Scientist: The binder covers a largely helical surface, oily with charged patches, on a MarR-type helix-turn-helix protein from Gammaproteobacteria.

The target is: MLIANKKINQAALNTTLIHQSYSEYAKRFNLNYNELIVLYSLVTQKVCTQKQIGAIRELPKQTVHNICRKWIAEGIINVLDNAEDKREKNLTLSKKGQTLALPIIEPLLELEYQSVAEFGAENMHAFIHYFSTLQKIIAKNIGSK

The starting 74-residue minibinder is: SEQDEEIRETFIQLVQNRRAWRRLLDRLPPDADSPLRRFVKGTIQIPSFIIQAFLYGARGNPELYEELEERKNS

The two are predicted to dock like this:
Amino acid sequence: MLIANKKINQAALNTTLIHQSYSEYAKRFNLNYNELIVLYSLVTQKVCTQKQIGAIRELPKQTVHNICRKWIAEGIINVLDNAEDKREKNLTLSKKGQTLALPIIEPLLELEYQSVAEFGAENMHAFIHYFSTLQKIIAKNIGSK
Amino acid sequence: SEQDEEIRETFIQLVQNRRAWRRLLDRLPPDADSPLRRFVKGTIQIPSFIIQAFLYGARGNPELYEELEERKNS
Repeated sequence: MLIANKKINQAALNTTLIHQSYSEYAKRFNLNYNELIVLYSLVTQKVCTQKQIGAIRELPKQTVHNICRKWIAEGIINVLDNAEDKREKNLTLSKKGQTLALPIIEPLLELEYQSVAEFGAENMHAFIHYFSTLQKIIAKNIGSK
Repeated sequence: SEQDEEIRETFIQLVQNRRAWRRLLDRLPPDADSPLRRFVKGTIQIPSFIIQAFLYGARGNPELYEELEERKNS
């Protein structure tokens, strides 16, 4: 029990350390973490709504809204009509936005790829197994209430 | 190919894992100070960058890349 709780706390610390690494990367380009993730989302998803932006890292709705409003005003983000949901606008990077974003985001994507490749298939299978097992146990115990 | 099938299977498992953690987060009370909620929220981010790394690696194989892109949101 005590050992398992210590390991869970250590796992949570690792997510904080990953966040810090991304924040340090962002700082090199005069961005904060949240701005980096919005930019990342626009590059990797190409066309998306504010709701979809930042979903990868679970950014708060108001944070995404404020960043997008700023970059729309600066001509970095274009607003497009959304035929599937007229209440939610599609967002894409402008040509100016792509010129800004790609030199920042593409090296980050390469770093992520190289890190996962170094982690390796055997470790990946173990990760998926244990993370799936833990999720199921937590979900079961919460659902019993 | 055999390597492509392994990549596809691993990718599907990553997407399912992230989706399951996200569903768990949605069932937790919205109290931002909850240690369990913080743990679950932070944990979702780990498979997210791995999923993107698989997509990035698949860029040289358009048929595989398109299949993975479609499955990313399933």

Colleague: All structures and outcomes here are model predictions, plausible but never measured. Mutations are always in the binder, and each candidate is built on and compared with the running best.

Scientist: Does predicted binding rise after W21A, I50T and K72I?

Colleague: No, it is predicted to fall sharply. W21 in helix 1 normally rests on target F131, L134, Q135 and I138, and I50 in helix 2 on target V116, M124 and F127; K72 in helix 3 is peripheral. No reliable pose emerges, perhaps because both hydrophobic contacts shrink.

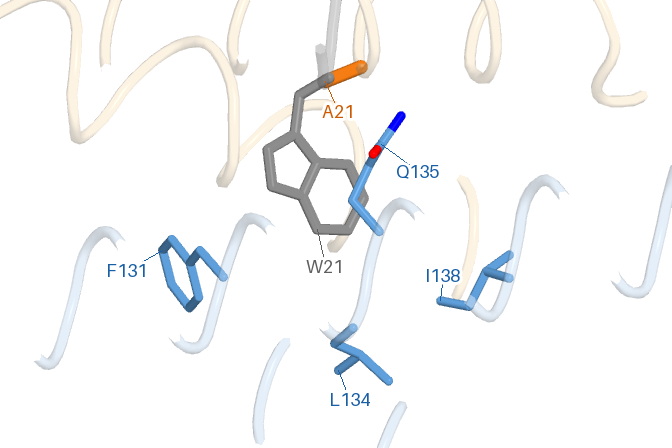
W21A beside target F131, L134, Q135 and I138, with the old side chain gray, the new orange and target residues blue. Only one of the repeated predictions is pictured each time, with dashes for its possible hydrogen bonds; a bond that most other predictions lack is treated as absent in the text.

Scientist: Is the T10Q, I46Y candidate expected to hold on more tightly?

Colleague: Seemingly not; its predicted grip stays similar. Q10 in helix 1 settles against target I128. Position 46 in helix 2 extends from target F127 to T15, I18 and F131, but binder N17 loses a hydrogen bond.

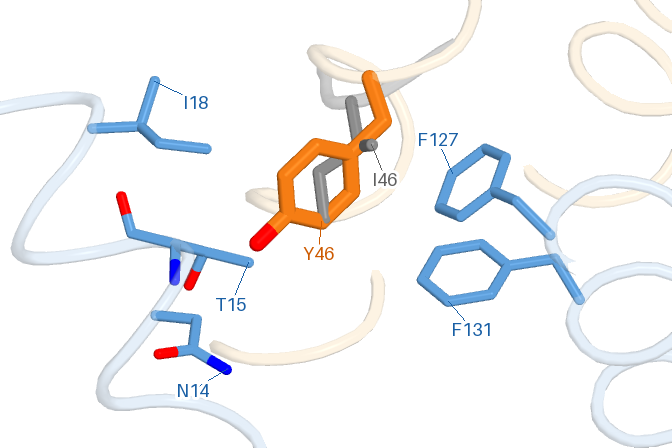
I46Y with target T15, I18, F127 and F131.

Scientist: Before I order L28I, I50E and Q52L, are they expected to hurt binding?

Colleague: Yes, predicted binding suffers badly. Loop position 28 still meets target I142, but E50 withdraws from its oily patch, where a charge probably fits poorly. L52 in helix 2 largely loses target Y40 and T44.

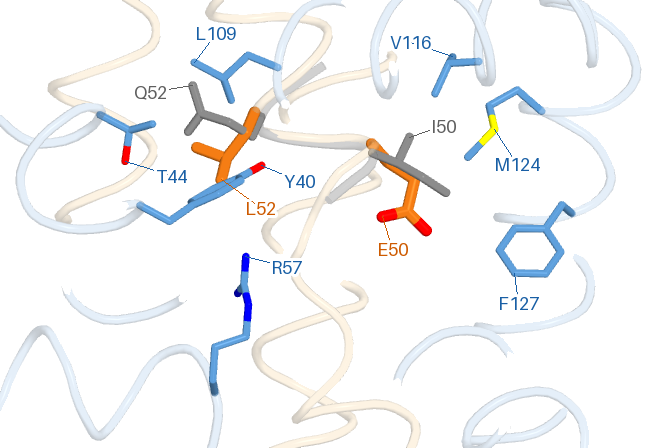
Q52L and I50E with target Y40, T44, V116, M124 and F127.

Scientist: Is weaker binding predicted with L25E and A53H?

Colleague: Yes, it is predicted to be much weaker, and the model finds no dependable pose. E25 in helix 1 may repel target E58, while histidine may crowd the spot where helix 2's small A53 meets target V116.

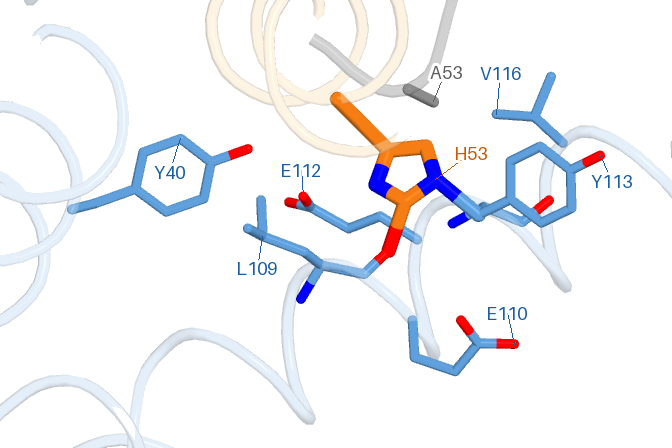
A53H near target Y113 and V116.

Scientist: Sort F49M with F54Y, both in helix 2: predicted stronger, weaker or unchanged?

Colleague: Stronger, by prediction, so both carry forward in the running best. M49 keeps target E112 but releases V116, which Y54 now leans on. Binder R59 gains a salt bridge to target E110. Neither mutation can take sole credit.

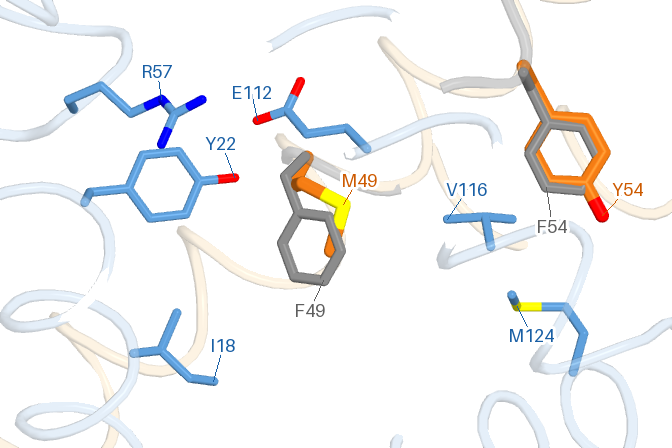
F49M and F54Y with target E112, V116 and M124.

Scientist: Does modelled binding rise after T10W, M49Q and Q52V?

Colleague: No, the computed drop is large. W10 spreads over target A121, M124, H125 and I128, and V52 keeps its predecessor's partners. However, Q49 loosens from target E112 and binder I50 leaves target F127, suggesting helix 2 sits less well.

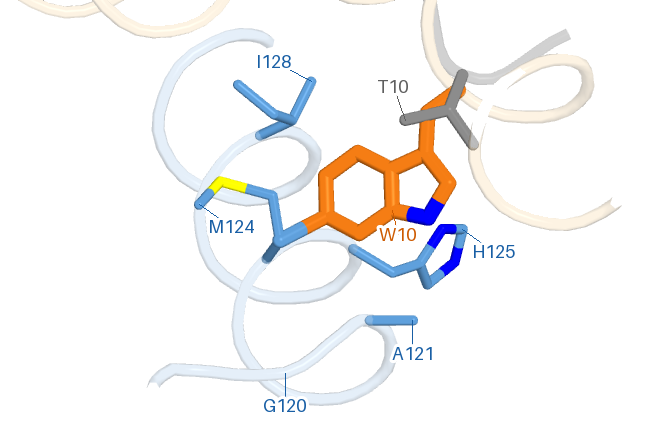
T10W with target A121, M124, H125 and I128.

Scientist: Do P47F, S48D and Y56R, all in helix 2, tighten the predicted hold?

Colleague: Seemingly yes, with a large predicted gain, and all three join the running best. Position 47 adds target F127 to its F131 contact, plausibly filling the aromatic patch better. D48 pairs with target R57, which serine only brushed. R56 keeps tyrosine's packing and forms salt bridges to target E106 and E110.

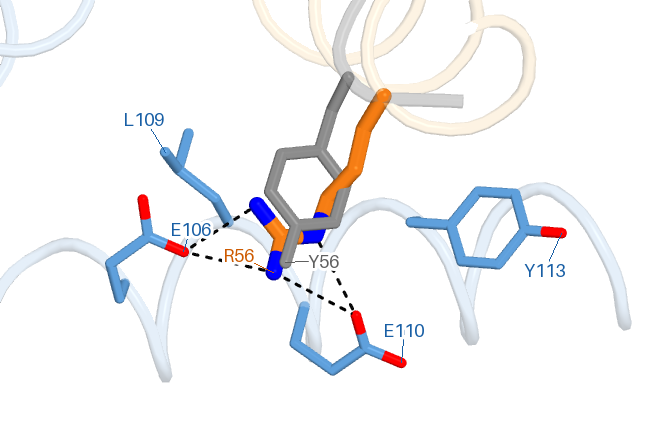
Y56R with target E106, L109, E110 and Y113.

Scientist: If I order W21Q with K72Y, does predicted binding suffer?

Colleague: Yes, binding is expected to suffer. Q21 hydrogen-bonds to target Q135 but gives up L134 and I138, probably covering too little oily surface. Y72 drops lysine's hydrogen bond to the backbone of target T44.

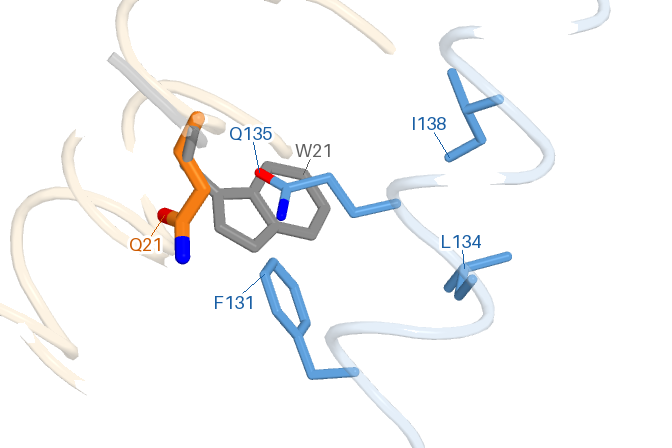
W21Q with target F131, L134, Q135 and I138.

Scientist: Is L24K with I50K expected to bind less well?

Colleague: Yes, far less well in the model, with no trustworthy pose. L24 in helix 1 ordinarily lies on target I138 and A139. Both lysines bring charge to hydrophobic sites, where burying it is presumably costly.

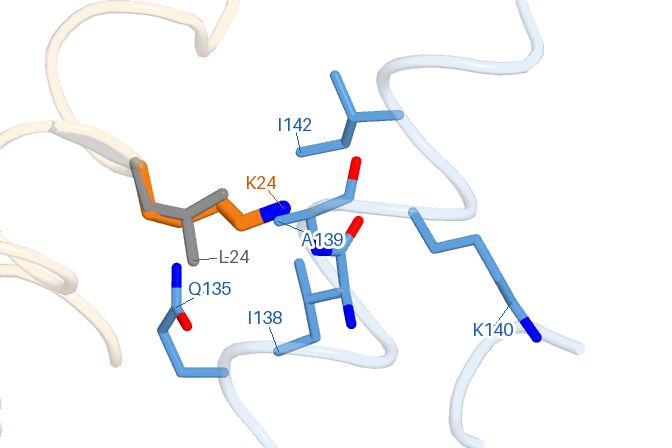
L24K, overlaid on the earlier design's pose, near target I138, A139 and I142.

Scientist: Which bin for L24N, R38Q and K72M: predicted stronger, weaker or unchanged?

Colleague: No predicted change. N24 trades its contact with target I138 for hydrogen bonds to Q135, so a neutral polar residue seems tolerable. Position 38 in helix 2 remains marginal, and M72 lets go of target T44.

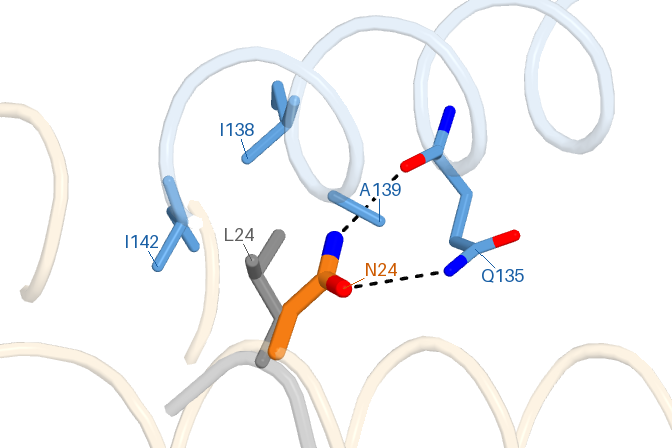
L24N with target Q135, I138, A139 and I142.

Scientist: Does computed binding rise after P35A, D48S and R56Y?

Colleague: No, the prediction stays flat. Position 35 in helix 2 only grazes the target either way. The reversions remove their salt bridges, though Y56 hydrogen-bonds to target E110. That hints that the retained F47 matters in the earlier gain, without isolating it.

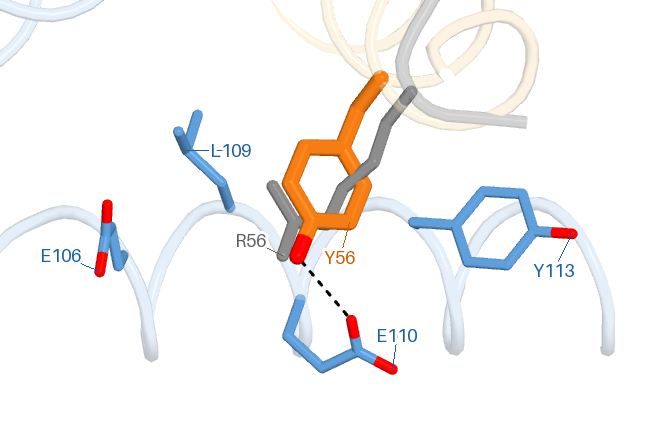
R56Y with target E106, L109, E110 and Y113.

Scientist: Is the L24F, R37K, I50V candidate predicted to grip more tightly?

Colleague: Seemingly not; its modelled grip loosens. F24 shifts from target A139 to I142, K37 in helix 2 loses arginine's salt bridge to target E58, and the shorter V50 no longer reaches target F127. Any could contribute.

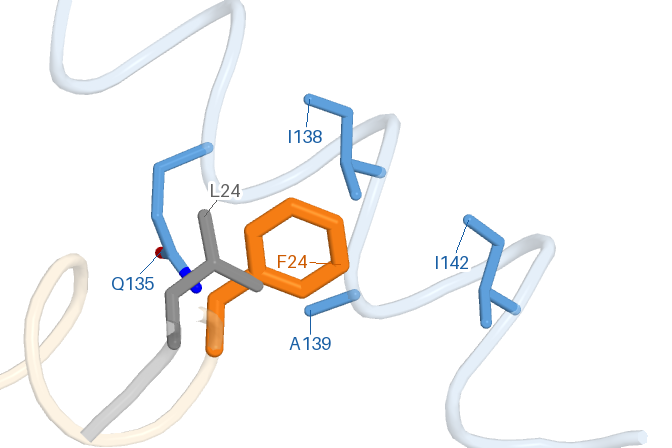
L24F with target I138, A139 and I142.

Scientist: Before W21K and F47I go on the order sheet, are they expected to hurt?

Colleague: Yes, severely, the model says. K21 hydrogen-bonds to the backbone of target F131 but abandons L134 and I138, while I47 keeps only target F127. Removing both aromatics probably leaves this patch poorly covered.

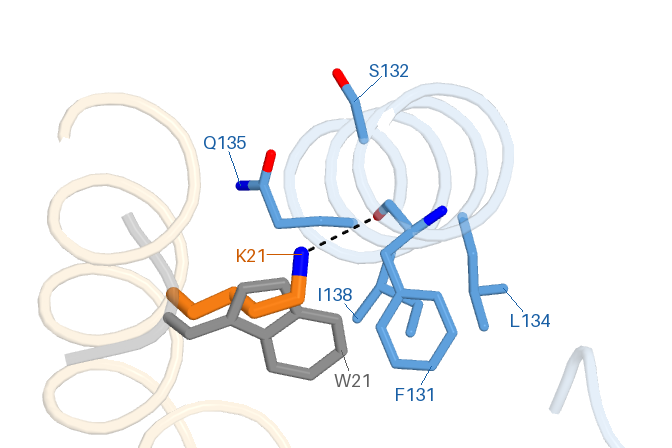
W21K with target F131, L134, Q135 and I138.

Scientist: Is weaker binding expected from L24Y, L28M and R56E?

Colleague: Yes, a steep decline is predicted. Y24 moves from target A139 to I142, and M28 loses its faint contact. E56 replaces attraction to target E106 and E110 with likely repulsion from E110.

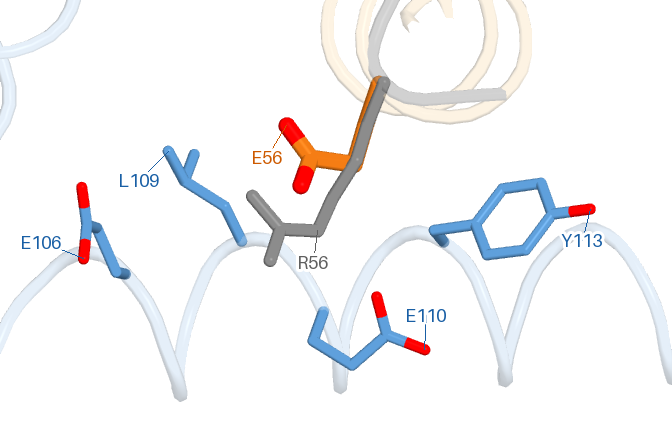
R56E with target E106, L109, E110 and Y113.

Scientist: Sort F39P with I44V, both in helix 2: predicted stronger, weaker or unchanged?

Colleague: Unchanged, as computed. P39 sheds phenylalanine's packing on target A11, A12, F131 and L134, and V44 loses a light touch on target I56. Proline also tends to disturb helices. New polar contacts appear elsewhere, but don't clearly explain the tolerance.

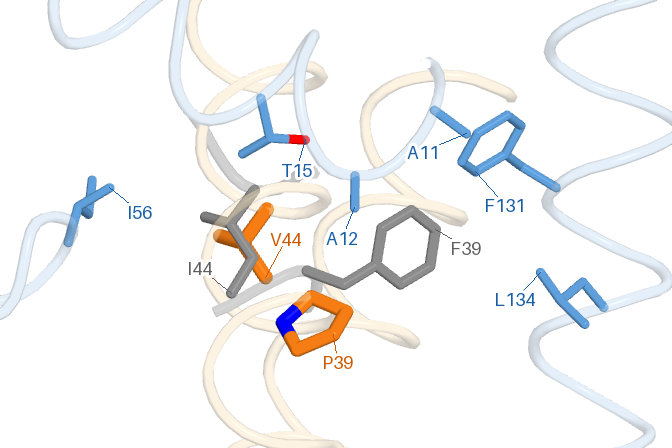
F39P and I44V with target A11, A12, I56, F131 and L134.

Scientist: Does modelled binding rise after N17V, Q45F and R56Y?

Colleague: No, it is predicted to stay level. Position 17 in helix 1 still meets target S132. Position 45 in helix 2 adds target I18, H19 and Y22 to R57, while Y56 again swaps salt bridges for a hydrogen bond.

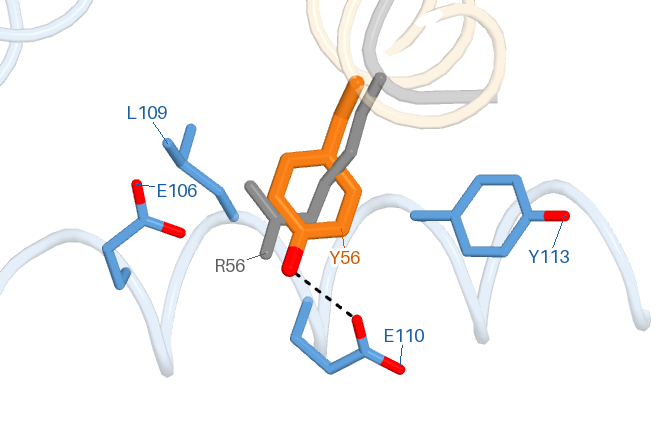
R56Y beside target E106, L109, E110 and Y113.

Scientist: Is the R37N, M49R candidate predicted to hold on more tightly?

Colleague: Seemingly not; the expected grip is similar. N37 loses target E58. R49 gains a salt bridge to target E112 and a hydrogen bond to target Y33, but nears the positive target R57, so the effects may cancel.

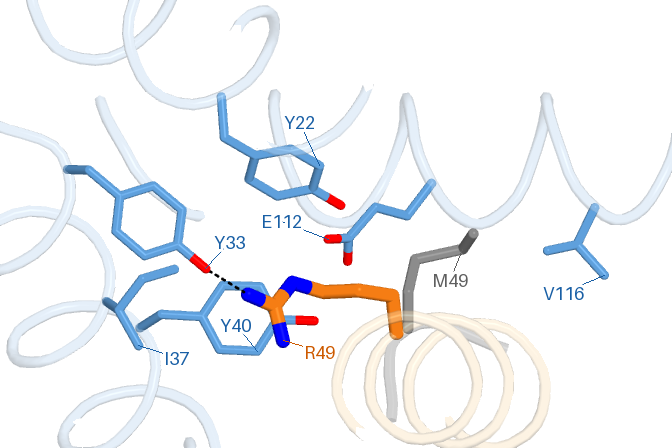
M49R with target Y22, Y33 and E112.

Scientist: If I order W21F with F47Q, is binding expected to suffer?

Colleague: Yes, it is predicted to weaken. F21 remains aromatic but misses target L134 and I138, which the larger tryptophan reaches. Q47 keeps target F127 and loses F131.

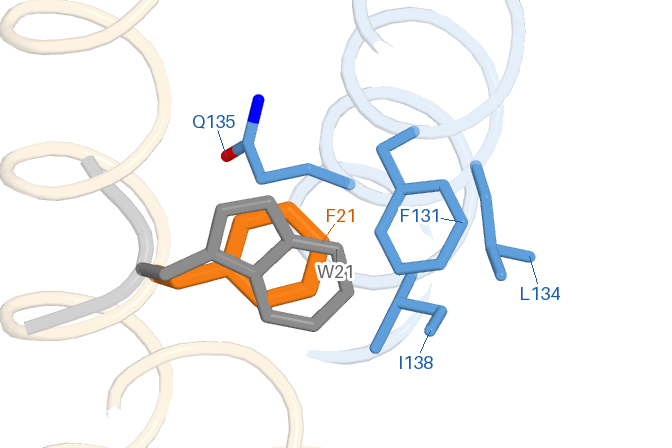
W21F with target F131, L134, Q135 and I138.

Scientist: Which design comes out best overall?

Colleague: The one carrying P47F, S48D, F49M, F54Y and Y56R. It has a confidently modelled interface and is predicted to bind far better than the start.

Its sequence is: SEQDEEIRETFIQLVQNRRAWRRLLDRLPPDADSPLRRFVKGTIQIFDMIIQAYLRGARGNPELYEELEERKNS

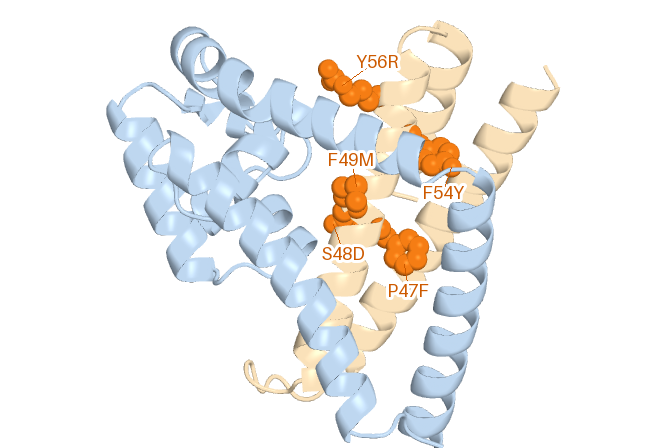
The final complex, with the target pale blue, the binder pale orange and side chains differing from the start as orange spheres.

Scientist: What does this target want from a binder?

Colleague: The predictions favor a hydrophobic core: W21 over target F131, L134 and I138, F47 against target F127 and F131, and I50 on target V116, M124 and F127, with small A53 and aromatic Y54 alongside. Every candidate replacing W21 or I50 fares worse, though always with other mutations present.

The edges look more forgiving. Binder position 56 accepts arginine or tyrosine beside target E110, 48 aspartate or serine, 49 methionine or arginine, and 24 leucine or asparagine. The predictions argue against shrinking the core residues, putting charge at 21 or 50, enlarging 53, or facing the target's acidic patch with glutamate at 56.